# Shaping a nanobody against an archaeal PhoU domain protein

The starting design is a nanobody (VHH) that lies across a helical face of its target, a PhoU domain-containing protein from Archaea.

Target sequence: MAEDGDHRGVDAPGCPPGRRLRESGLRSPRECLGYRLITKSMERMADHAVNIARNSLALTLTSMDEEVLGELRMLSEAALDVFESSVESLFDDDYSAADGALQRAEELRGLEAGAIQKIIKYSPQGDVAALRLIIESIMRTAEYGADIAEIVMNMTIGGEIREE

Starting design: QVQLVESGGGLVQAGGSLRLSCAASGFVSNYASMRWYRQAPGKEREWVAAILTITGKTYYADSVKGRFTISRDNAKNTVYLQMNSLKPEDTAVYYCNVEAQDDDGEVDDYWGQGTQVTVSA

A model of the two together, with the target as the first chain:
């Protein structure tokens, strides 16, 4: 017998209400699994924000080289854009928006090598390791957004397959 | 061989507008972004804006956000920087940049010769 919080299916505690529930009257087990995975991705993203702050404290610079600063700003904004677009696609049940966010995540991944080269070129050797970890945390944020977008796409495709 | 040629710079009064162009010639099949940088006299070169190649998403430095707009014309292989509400601190040589990534993850930089923008008070 199912207990509160114990051995429940995909409708376990922490499953947020969704637009699909309001529109269809009931939430499918696969949608509840998707929301649990999205919640975990948000927790991982918050952990990486803490990692960025900790690695920033390890830097020896009183000011950062403008080439490195500009790169980190651009990557951070792009990663945030991917994450926010992915979350929005979940609320809108929008496969096309999720696919767009996933494409931007892949494009952003292509920028990582150039960012690392700039850090090596423009940063003191003592700061390179911390700056690489900061870039990794930024890129992980985008990857968690991509995970959310992929979940949204899978929920949409799974529903279509079942209905057909 | 990739070549980048900037144009559209000049002298303008504060509050005015300019549109810079960067025409790319030669073939670059795997660049991830096209970017604008600027270098004011006595200062280090700084990033201004970027546009991603596949999705067309745009990003800006805080100092120009809301005033500058980067765009591209894929048919002409040209990137533009529309600069509005110009300030004297925008005075700089503006450079177009492309970073191309090969299959091994190596990144090659291509830079234009730059175009001067001067904003008078």
């Amino acid at each position: 017998m199912a207990e509160d919080g114990d051995h429940r299916g995909v409708d376990a505690p922490g499953c947020p209400p969704g637009r699909r529930l309001r529109e269809s009257g009931l939430r499918s087990p696969r949608e509840c699994l998707g929301y649990r995975l999205i919640t975990k991705s948000m927790e991982r993203m918050a952990d990486h924000a803490v990692n960025i702050a900790r690695n920033s404290l390890a830097l020896t610079l009183t000011s950062m080289d403008e080439e490195v600063l500009g790169e980190l700003r651009m990557l951070s904004e792009a990663a945030l854009d991917v994450f926010e677009s992915s979350v929005e696609s979940l609320f809108d049940d929008d496969y096309s928006a999720a696919d767009g966010a996933l494409q931007r995540a892949e494009e952003l991944r292509g920028l990582e090598a150039g960012a690392i080269q700039k850090i090596i070129k423009y940063s003191p050797q003592g700061d390179v390791a911390a700056l690489r970890l900061i870039i990794e945390s930024i890129m992980r944020t985008a990857e968690y957004g991509a995970d959310i977008a992929e979940i949204v796409m899978n929920m949409t495709i799974g529903g279509e397959i079942r209905e057909e | 061989q990739v070549q980048l040629v900037e144009s559209g710079g000049g002298l303008v009064q504060a509050g005015g507008s300019l549109r810079l162009s960067c025409a790319a010639s030669g073939f670059v099949s795997n660049y991830a972004s096209m970017r604008w940088y600027r270098q004011a006299p006595g200062k280090e070169r700084e990033w201004v804006a970027a546009i991603l190649t596949i999705t067309g998403k745009t990003y800006y430095a805080d100092s120009v956000k809301g005033r500058f707009t980067i765009s591209r014309d894929n048919a002409k292989n040209t990137v533009y920087l529309q600069m509005n509400s110009l300030k004297p601190e925008d005075t700089a040589v503006y450079y177009c940049n492309v970073e191309a990534q090969d299959d091994d993850g190596e990144v090659d930089d291509y830079w234009g010769q730059g175009t001067q923008v001067t904003v008078s008070a």

Residues are numbered sequentially along each chain, without an antibody numbering scheme. The binder's CDR2 loop gathers around target E107 and reaches to R104 and D81. Its framework meets the target helix bearing E67, E71 and M74, while CDR1 touches target L111 and CDR3 lies by target G114, Q117 and K118.

All structures and outcomes here are computed predictions, untested by experiment. Each mutant is made from, and compared with, the best design so far, called the template.

## The CDR3 edge and the CDR2 loop

What happens with D to E at position 109, in the binder's CDR3?

Prediction: The mutant outperforms the starting design in silico and becomes the template. Binder D109 has no steady partner, whereas E109 forms a salt bridge with target K118 and a hydrogen bond to target Y122. The extra methylene probably supplies the reach. The gain comes even though E109 nears the negative target E67 and binder Y37 loses its hydrogen bond to K118.

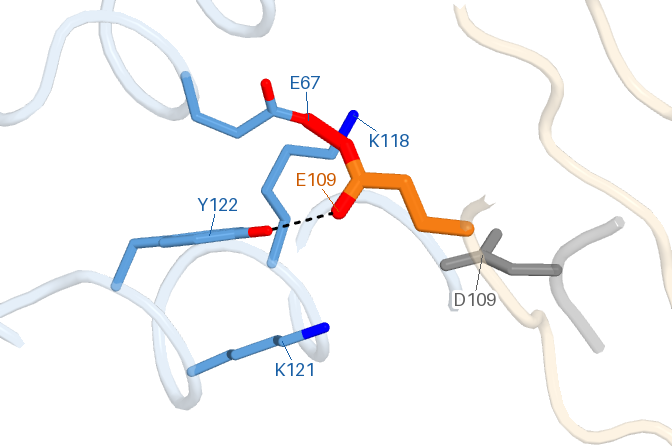
D to E at position 109, with the old side chain gray, the new one orange, and target E67, K118, K121 and Y122 blue. Here and below, any dashes link polar atoms that lie close in one sampled model; the text follows the consensus of the predictions, so the two can differ.

How does T to P at position 55, in CDR2, fare?

Prediction: Predicted binding is much weaker, so the template stays. Binder T55 rests against target Q103, R104 and E107, with both backbone and side-chain hydrogen bonds to E107. The mutant cannot be placed reliably on the target. Proline has neither a hydroxyl nor a backbone NH, which plausibly removes this grip.

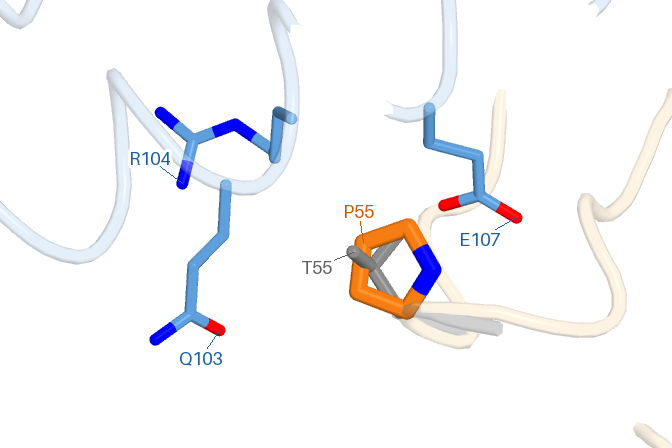
T to P at position 55, overlaid on the template's pose beside target Q103, R104 and E107.

What does E to L at position 99, in CDR3, do?

Prediction: The mutant comes out about level and is not kept. Binder E99 forms a salt bridge with target K118 but also sits near the negative target E71. Leucine gives up both attraction and repulsion and leans on target G114 and K118, while binder Y37 and N97 gain hydrogen bonds to K118. These changes may cancel.

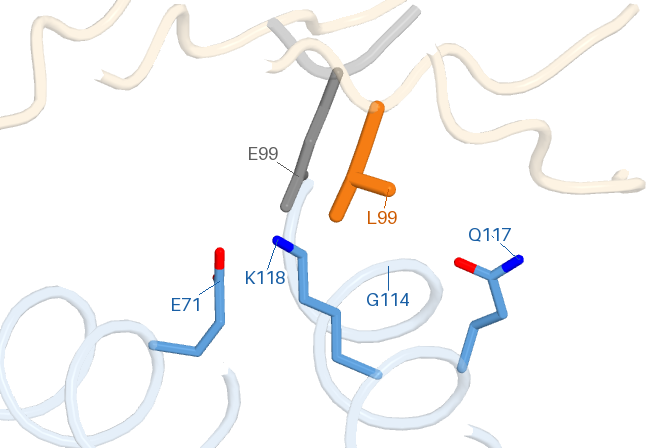
E to L at position 99, among target E71, G114, Q117 and K118.

What follows from combining A to G at position 32, Y to K at position 59 and E to T at position 106?

Prediction: This mutant falls far behind in the prediction and is dropped. It has no dependable placement. In the template, binder A32 and E106 only graze the target, whereas Y59 spreads over target M74, E77, A78 and D81. Losing that ring is a reasonable suspect, but the replacements cannot be separated here.

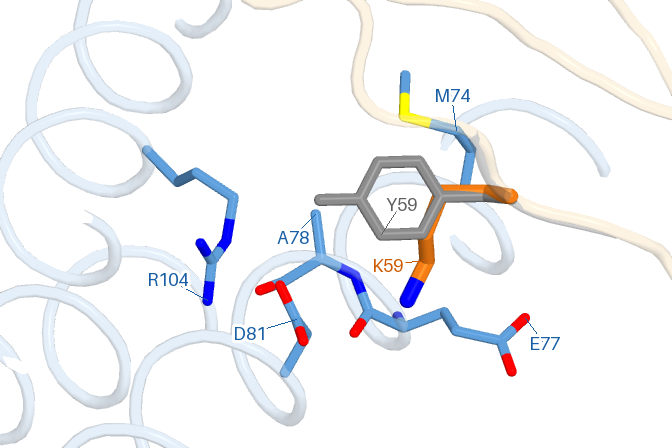
Y to K at position 59, overlaid on the template's pose near target M74, E77, A78 and D81.

What about I to K at position 54, T to G at position 55 and N to R at position 97?

Prediction: The combination is predicted to bind far worse and is set aside. No clear binding arrangement emerges. Binder I54 and T55 both hold target E107 in the template, while N97 has no steady contact. Glycine removes the threonine hydroxyl and may loosen the loop, though either added positive charge could also contribute.

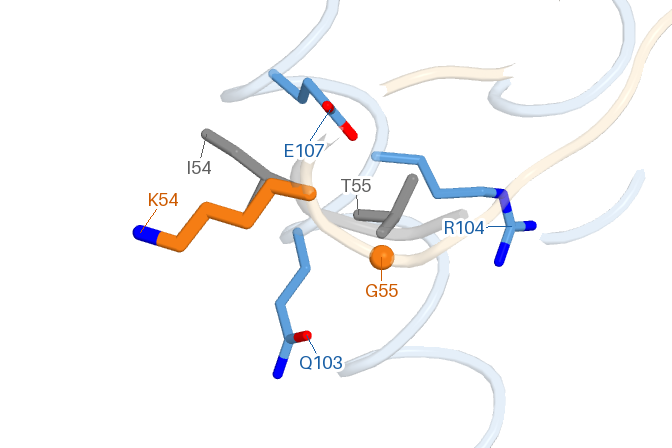
T to G at position 55 and I to K at position 54, overlaid on the template's pose by target Q103, R104 and E107.

How does the complex respond to E to Q at position 99?

Prediction: Predicted binding is essentially unchanged, and the template keeps E99. Glutamine has a similar shape without the charge, and only brushes target E71 and K118. As with leucine, the salt bridge seems dispensable, perhaps because repulsion from E71 disappears with it.

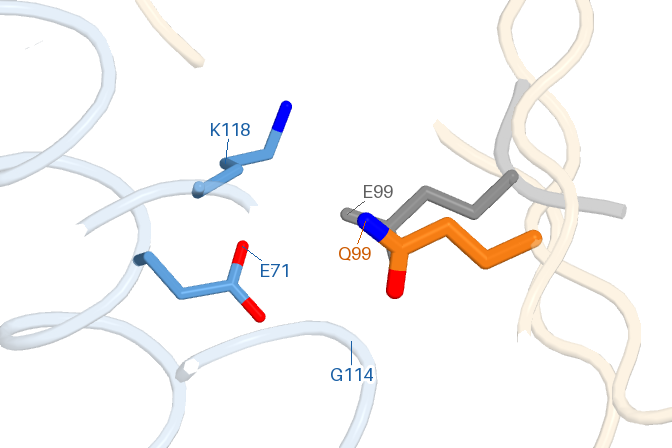
E to Q at position 99, with target E71, G114 and K118.

What comes of L to V at position 52, T to I at position 53 and I to N at position 54?

Prediction: The mutant underperforms badly in silico and is discarded. In the template, binder L52 and I54 lie against target E107, and T53 and I54 make backbone hydrogen bonds to it. The mutant finds no reliable position, possibly because altering consecutive residues reshapes the loop.

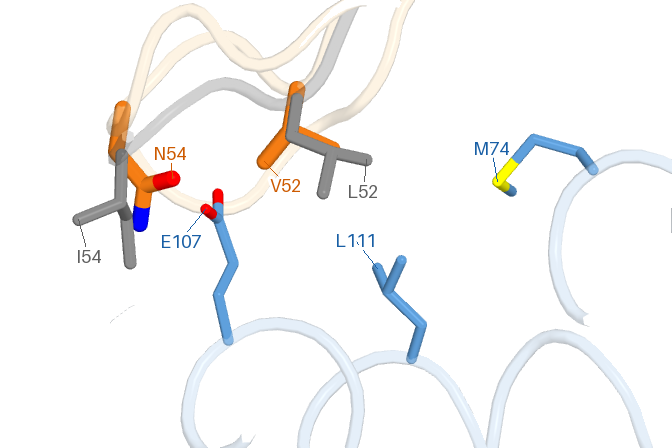
L to V at position 52 and I to N at position 54, overlaid on the template's pose with target M74, E107 and L111.

And I to N at position 54 alone?

Prediction: It performs about like the template in silico and is not adopted. Binder N54 keeps both the backbone hydrogen bond and the close contact with target E107, suggesting that the main chain matters most here. The preceding loss therefore probably involves position 52, position 53 or the combination.

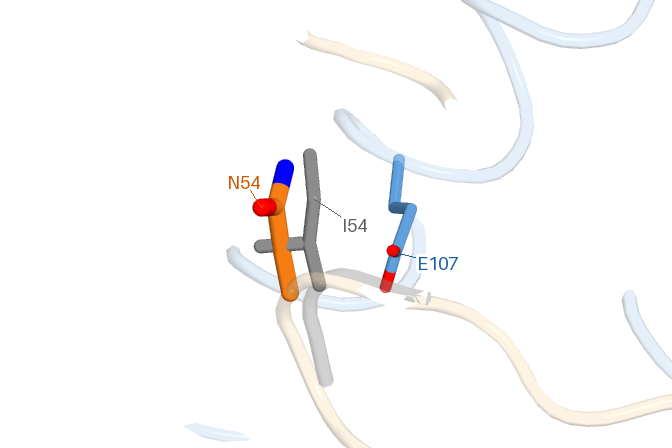
I to N at position 54, next to target E107.

## The charged patches around target K118 and R104

What is the effect of E to W at position 99?

Prediction: Tryptophan is predicted to destabilize the complex greatly, so E99 remains. The template's salt bridge to target K118 is no longer possible, and the binder's placement becomes uncertain. Since leucine and glutamine give up that bridge without cost, the large, rigid ring is the likelier problem.

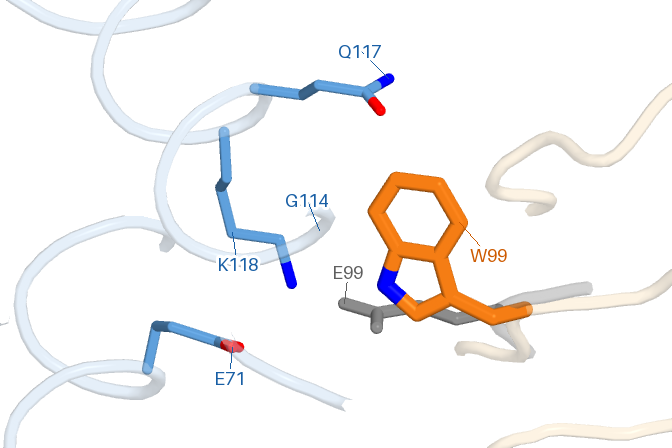
E to W at position 99, overlaid on the template's pose among target E71, G114, Q117 and K118.

Where does K to A at position 57, in CDR2, lead?

Prediction: The mutant comes out far ahead in the prediction and becomes the template. Binder K57 forms a salt bridge with target D81 but presses its positive charge close to target R104. Alanine still touches R104, and binder W47 and E109 gain close contact with target E77 and K118, respectively. Relief from repulsion or crowding seems worth more than the lost bridge.

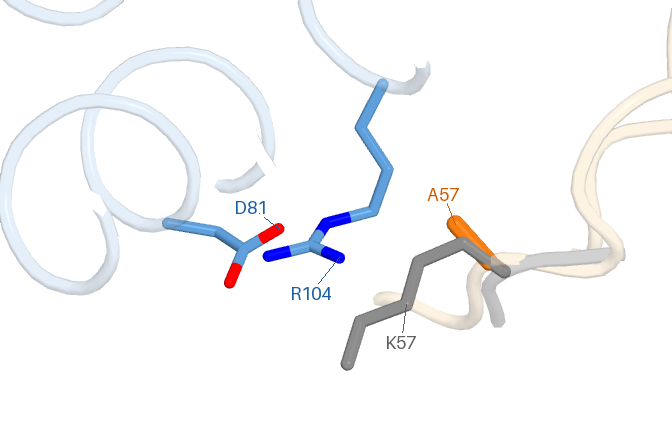
K to A at position 57, with target D81 and R104.

With A57 in place, what does E to R at position 99 do?

Prediction: The mutant is predicted to bind much worse and is not kept. The binder adopts a different pose, in which R99 forms salt bridges with target E143 and D147, near target R140, in place of E99's contacts with E71 and K118. New salt bridges in a different pose need not signal a better design.

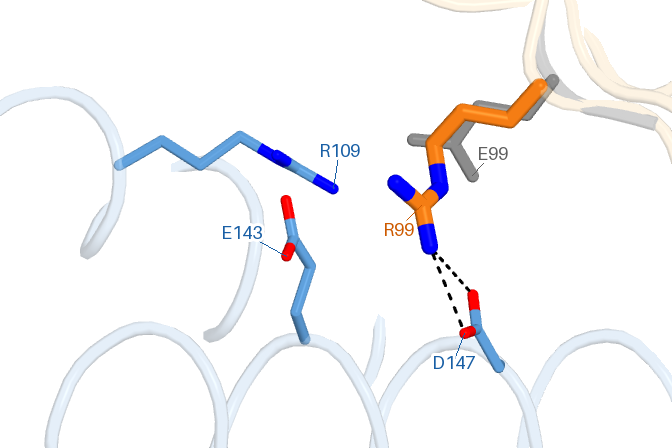
E to R at position 99, with the old binder laid onto the new pose near target R109, E143 and D147.

How does I to K at position 54 fare by itself?

Prediction: Computed binding hardly changes, and the template stands. Like isoleucine and asparagine, binder K54 lies against target E107 and keeps the backbone hydrogen bond. It forms no salt bridge despite the opposite charges, which again points to a main-chain role.

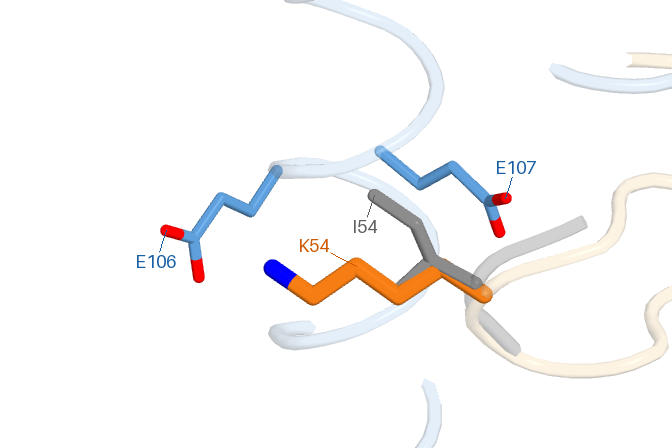
I to K at position 54, beside target E106 and E107.

What if A to V at position 32, I to K at position 54 and E to R at position 99 come together?

Prediction: The mutant outperforms the template in silico, and all three replacements are carried forward. Binder V32 settles against target L111, which alanine only grazes, and K54 keeps the contacts with target E107. Binder R99 now forms a salt bridge with target E71, though it sits near the positive K118, and binder E44 gains a hydrogen bond to the backbone of target E66. Valine may steady the pose in which arginine is useful, but it is never tested alone, so the credit belongs to the combination.

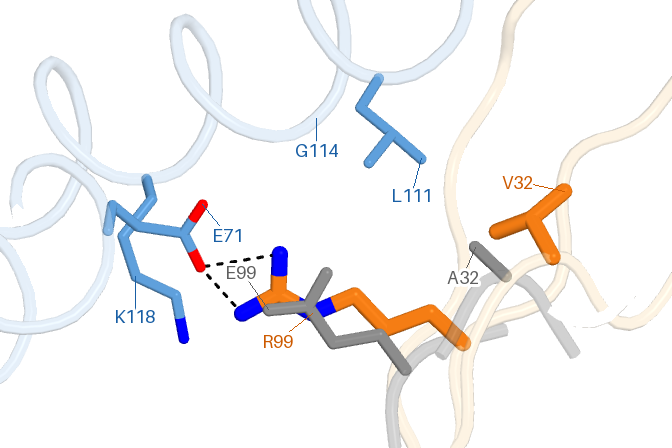
E to R at position 99 and A to V at position 32, with target E71, L111, G114 and K118.

## The flanks of CDR2 and the CDR3 contacts

What happens with Y to I at position 59?

Prediction: Predicted binding is far weaker, and tyrosine stays. In this template, binder Y59 covers target E77, A78 and D81 and hydrogen-bonds to D81. The mutant has no trustworthy placement, perhaps because a short, branched side chain can neither span that surface nor make the bond.

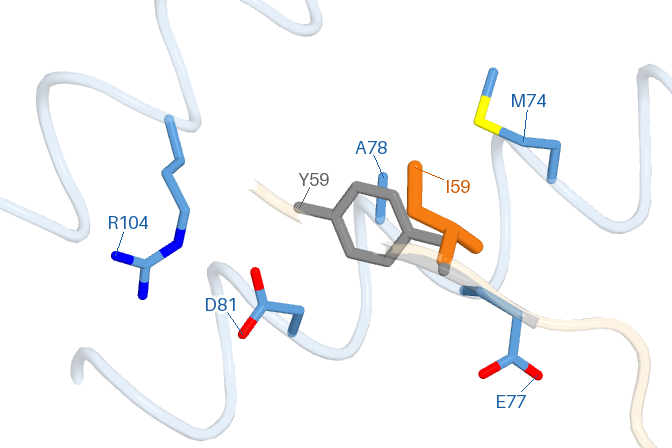
Y to I at position 59, overlaid on the template's pose by target M74, E77, A78 and D81.

And Y to F at position 59?

Prediction: This mutant also lands far behind in the prediction and is dropped. Binder F59 lies on target M74, E77 and A78 but loses D81, and contacts elsewhere fall away, including binder V32 with target L111. Phenylalanine lacks only the hydroxyl, so the bond to D81 probably helps seat this template.

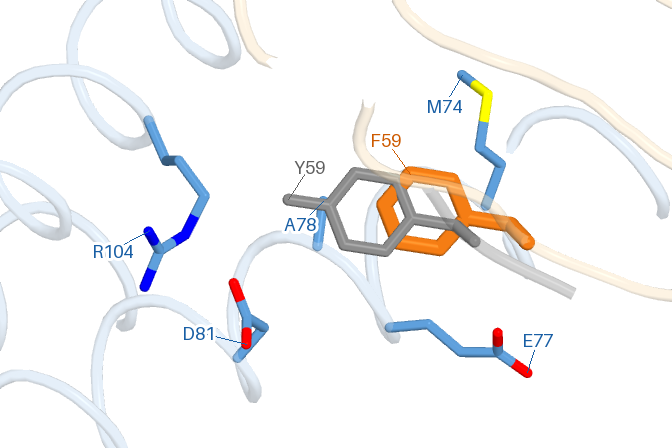
Y to F at position 59, near target M74, E77, A78 and D81.

What does L to V at position 52 do on its own?

Prediction: It is predicted to destabilize the complex severely and is not adopted. Binder L52 reaches target E107 and L111, whereas the mutant cannot be positioned with confidence. Valine is probably too short to fill that space, which could also account for the earlier loss at positions 52 to 54.

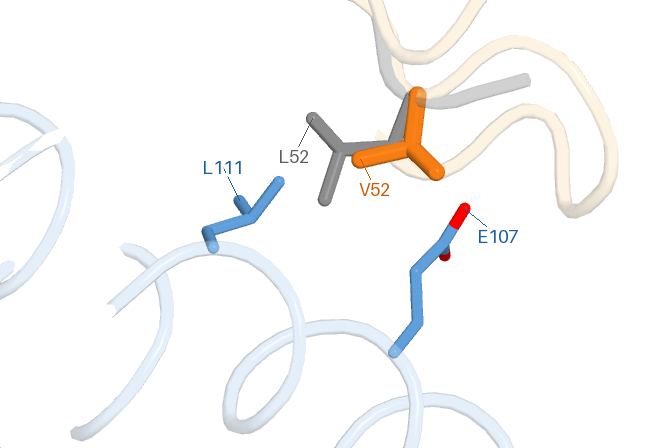
L to V at position 52, overlaid on the template's pose beside target E107 and L111.

How do K to R at position 54, A to D at position 57 and E to Y at position 106 fare together?

Prediction: They underperform by a wide margin in silico, and the template is retained. There, binder K54 holds target E107, A57 touches target R104, and binder E106 skims target Q117. Aspartate at 57 might be repelled by target D81, but the mutant yields no settled pose, so its contacts cannot identify the cause.

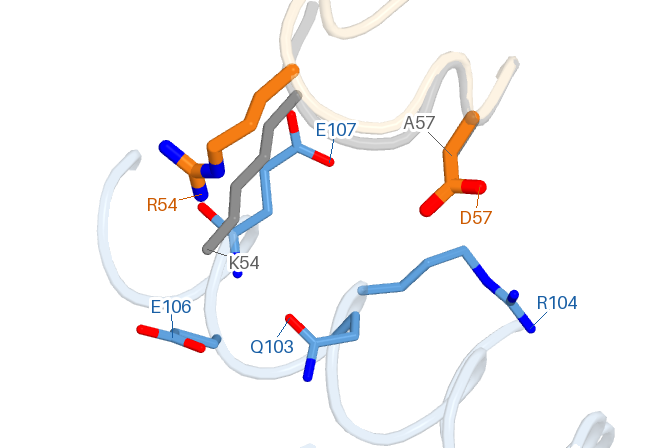
K to R at position 54 and A to D at position 57, overlaid on the template's pose near target Q103, R104, E106 and E107.

What results from T to H at position 53, R to Y at position 99 and E to L at position 109?

Prediction: The mutant is predicted to bind much worse and is left aside. Binder H53 keeps the backbone hydrogen bond to target E107. Binder Y99 and L109 rest on target L111 and K118, replacing the salt bridges to E71 and K118. Trading charge pairs for nonpolar contact may suit this patch poorly, though no single replacement can be blamed.

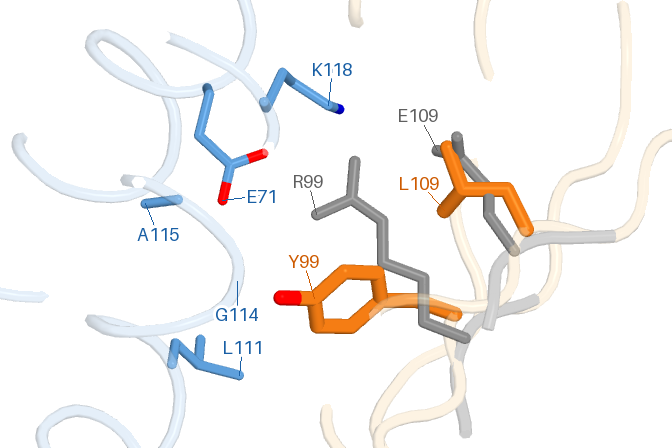
R to Y at position 99 and E to L at position 109, with target E71, L111, G114 and K118.

## The whole interface

The best design carries V32, K54, A57, R99 and E109. It is predicted to bind far better than the starting design, with a confidently modelled interface.

Final design: QVQLVESGGGLVQAGGSLRLSCAASGFVSNYVSMRWYRQAPGKEREWVAAILTKTGATYYADSVKGRFTISRDNAKNTVYLQMNSLKPEDTAVYYCNVRAQDDDGEVDEYWGQGTQVTVSA

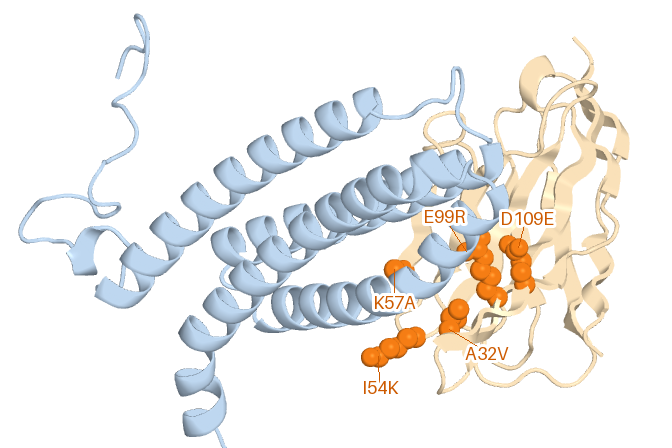
The final complex, with the target pale blue, the binder pale orange and side chains that differ from the start as orange spheres.

The predictions favor a CDR2 that cradles target E107 through backbone hydrogen bonds from positions 53 to 55, supported by leucine at 52 and threonine at 55. Position 54 is permissive, accepting isoleucine, asparagine or lysine. Small, uncharged alanine suits position 57 beside target R104, and position 59 calls for tyrosine, with its ring on the helix and its hydroxyl at target D81.

Elsewhere, they favor glutamate at 109, long enough to reach target K118. Arginine at 99 pairs with target E71, but comes out ahead only in the company of binder V32 and K54. The framework contacts, never varied here, include W47 on target M74 and salt bridges from R35, R45 and K65 to target E71, E67 and E77, respectively.

The predictions argue against valine at 52, proline at 55, lysine at 57, loss of the tyrosine hydroxyl at 59 and tryptophan at 99. Because acidic and basic residues sit side by side on this target, each binder charge is best judged against all its neighbours.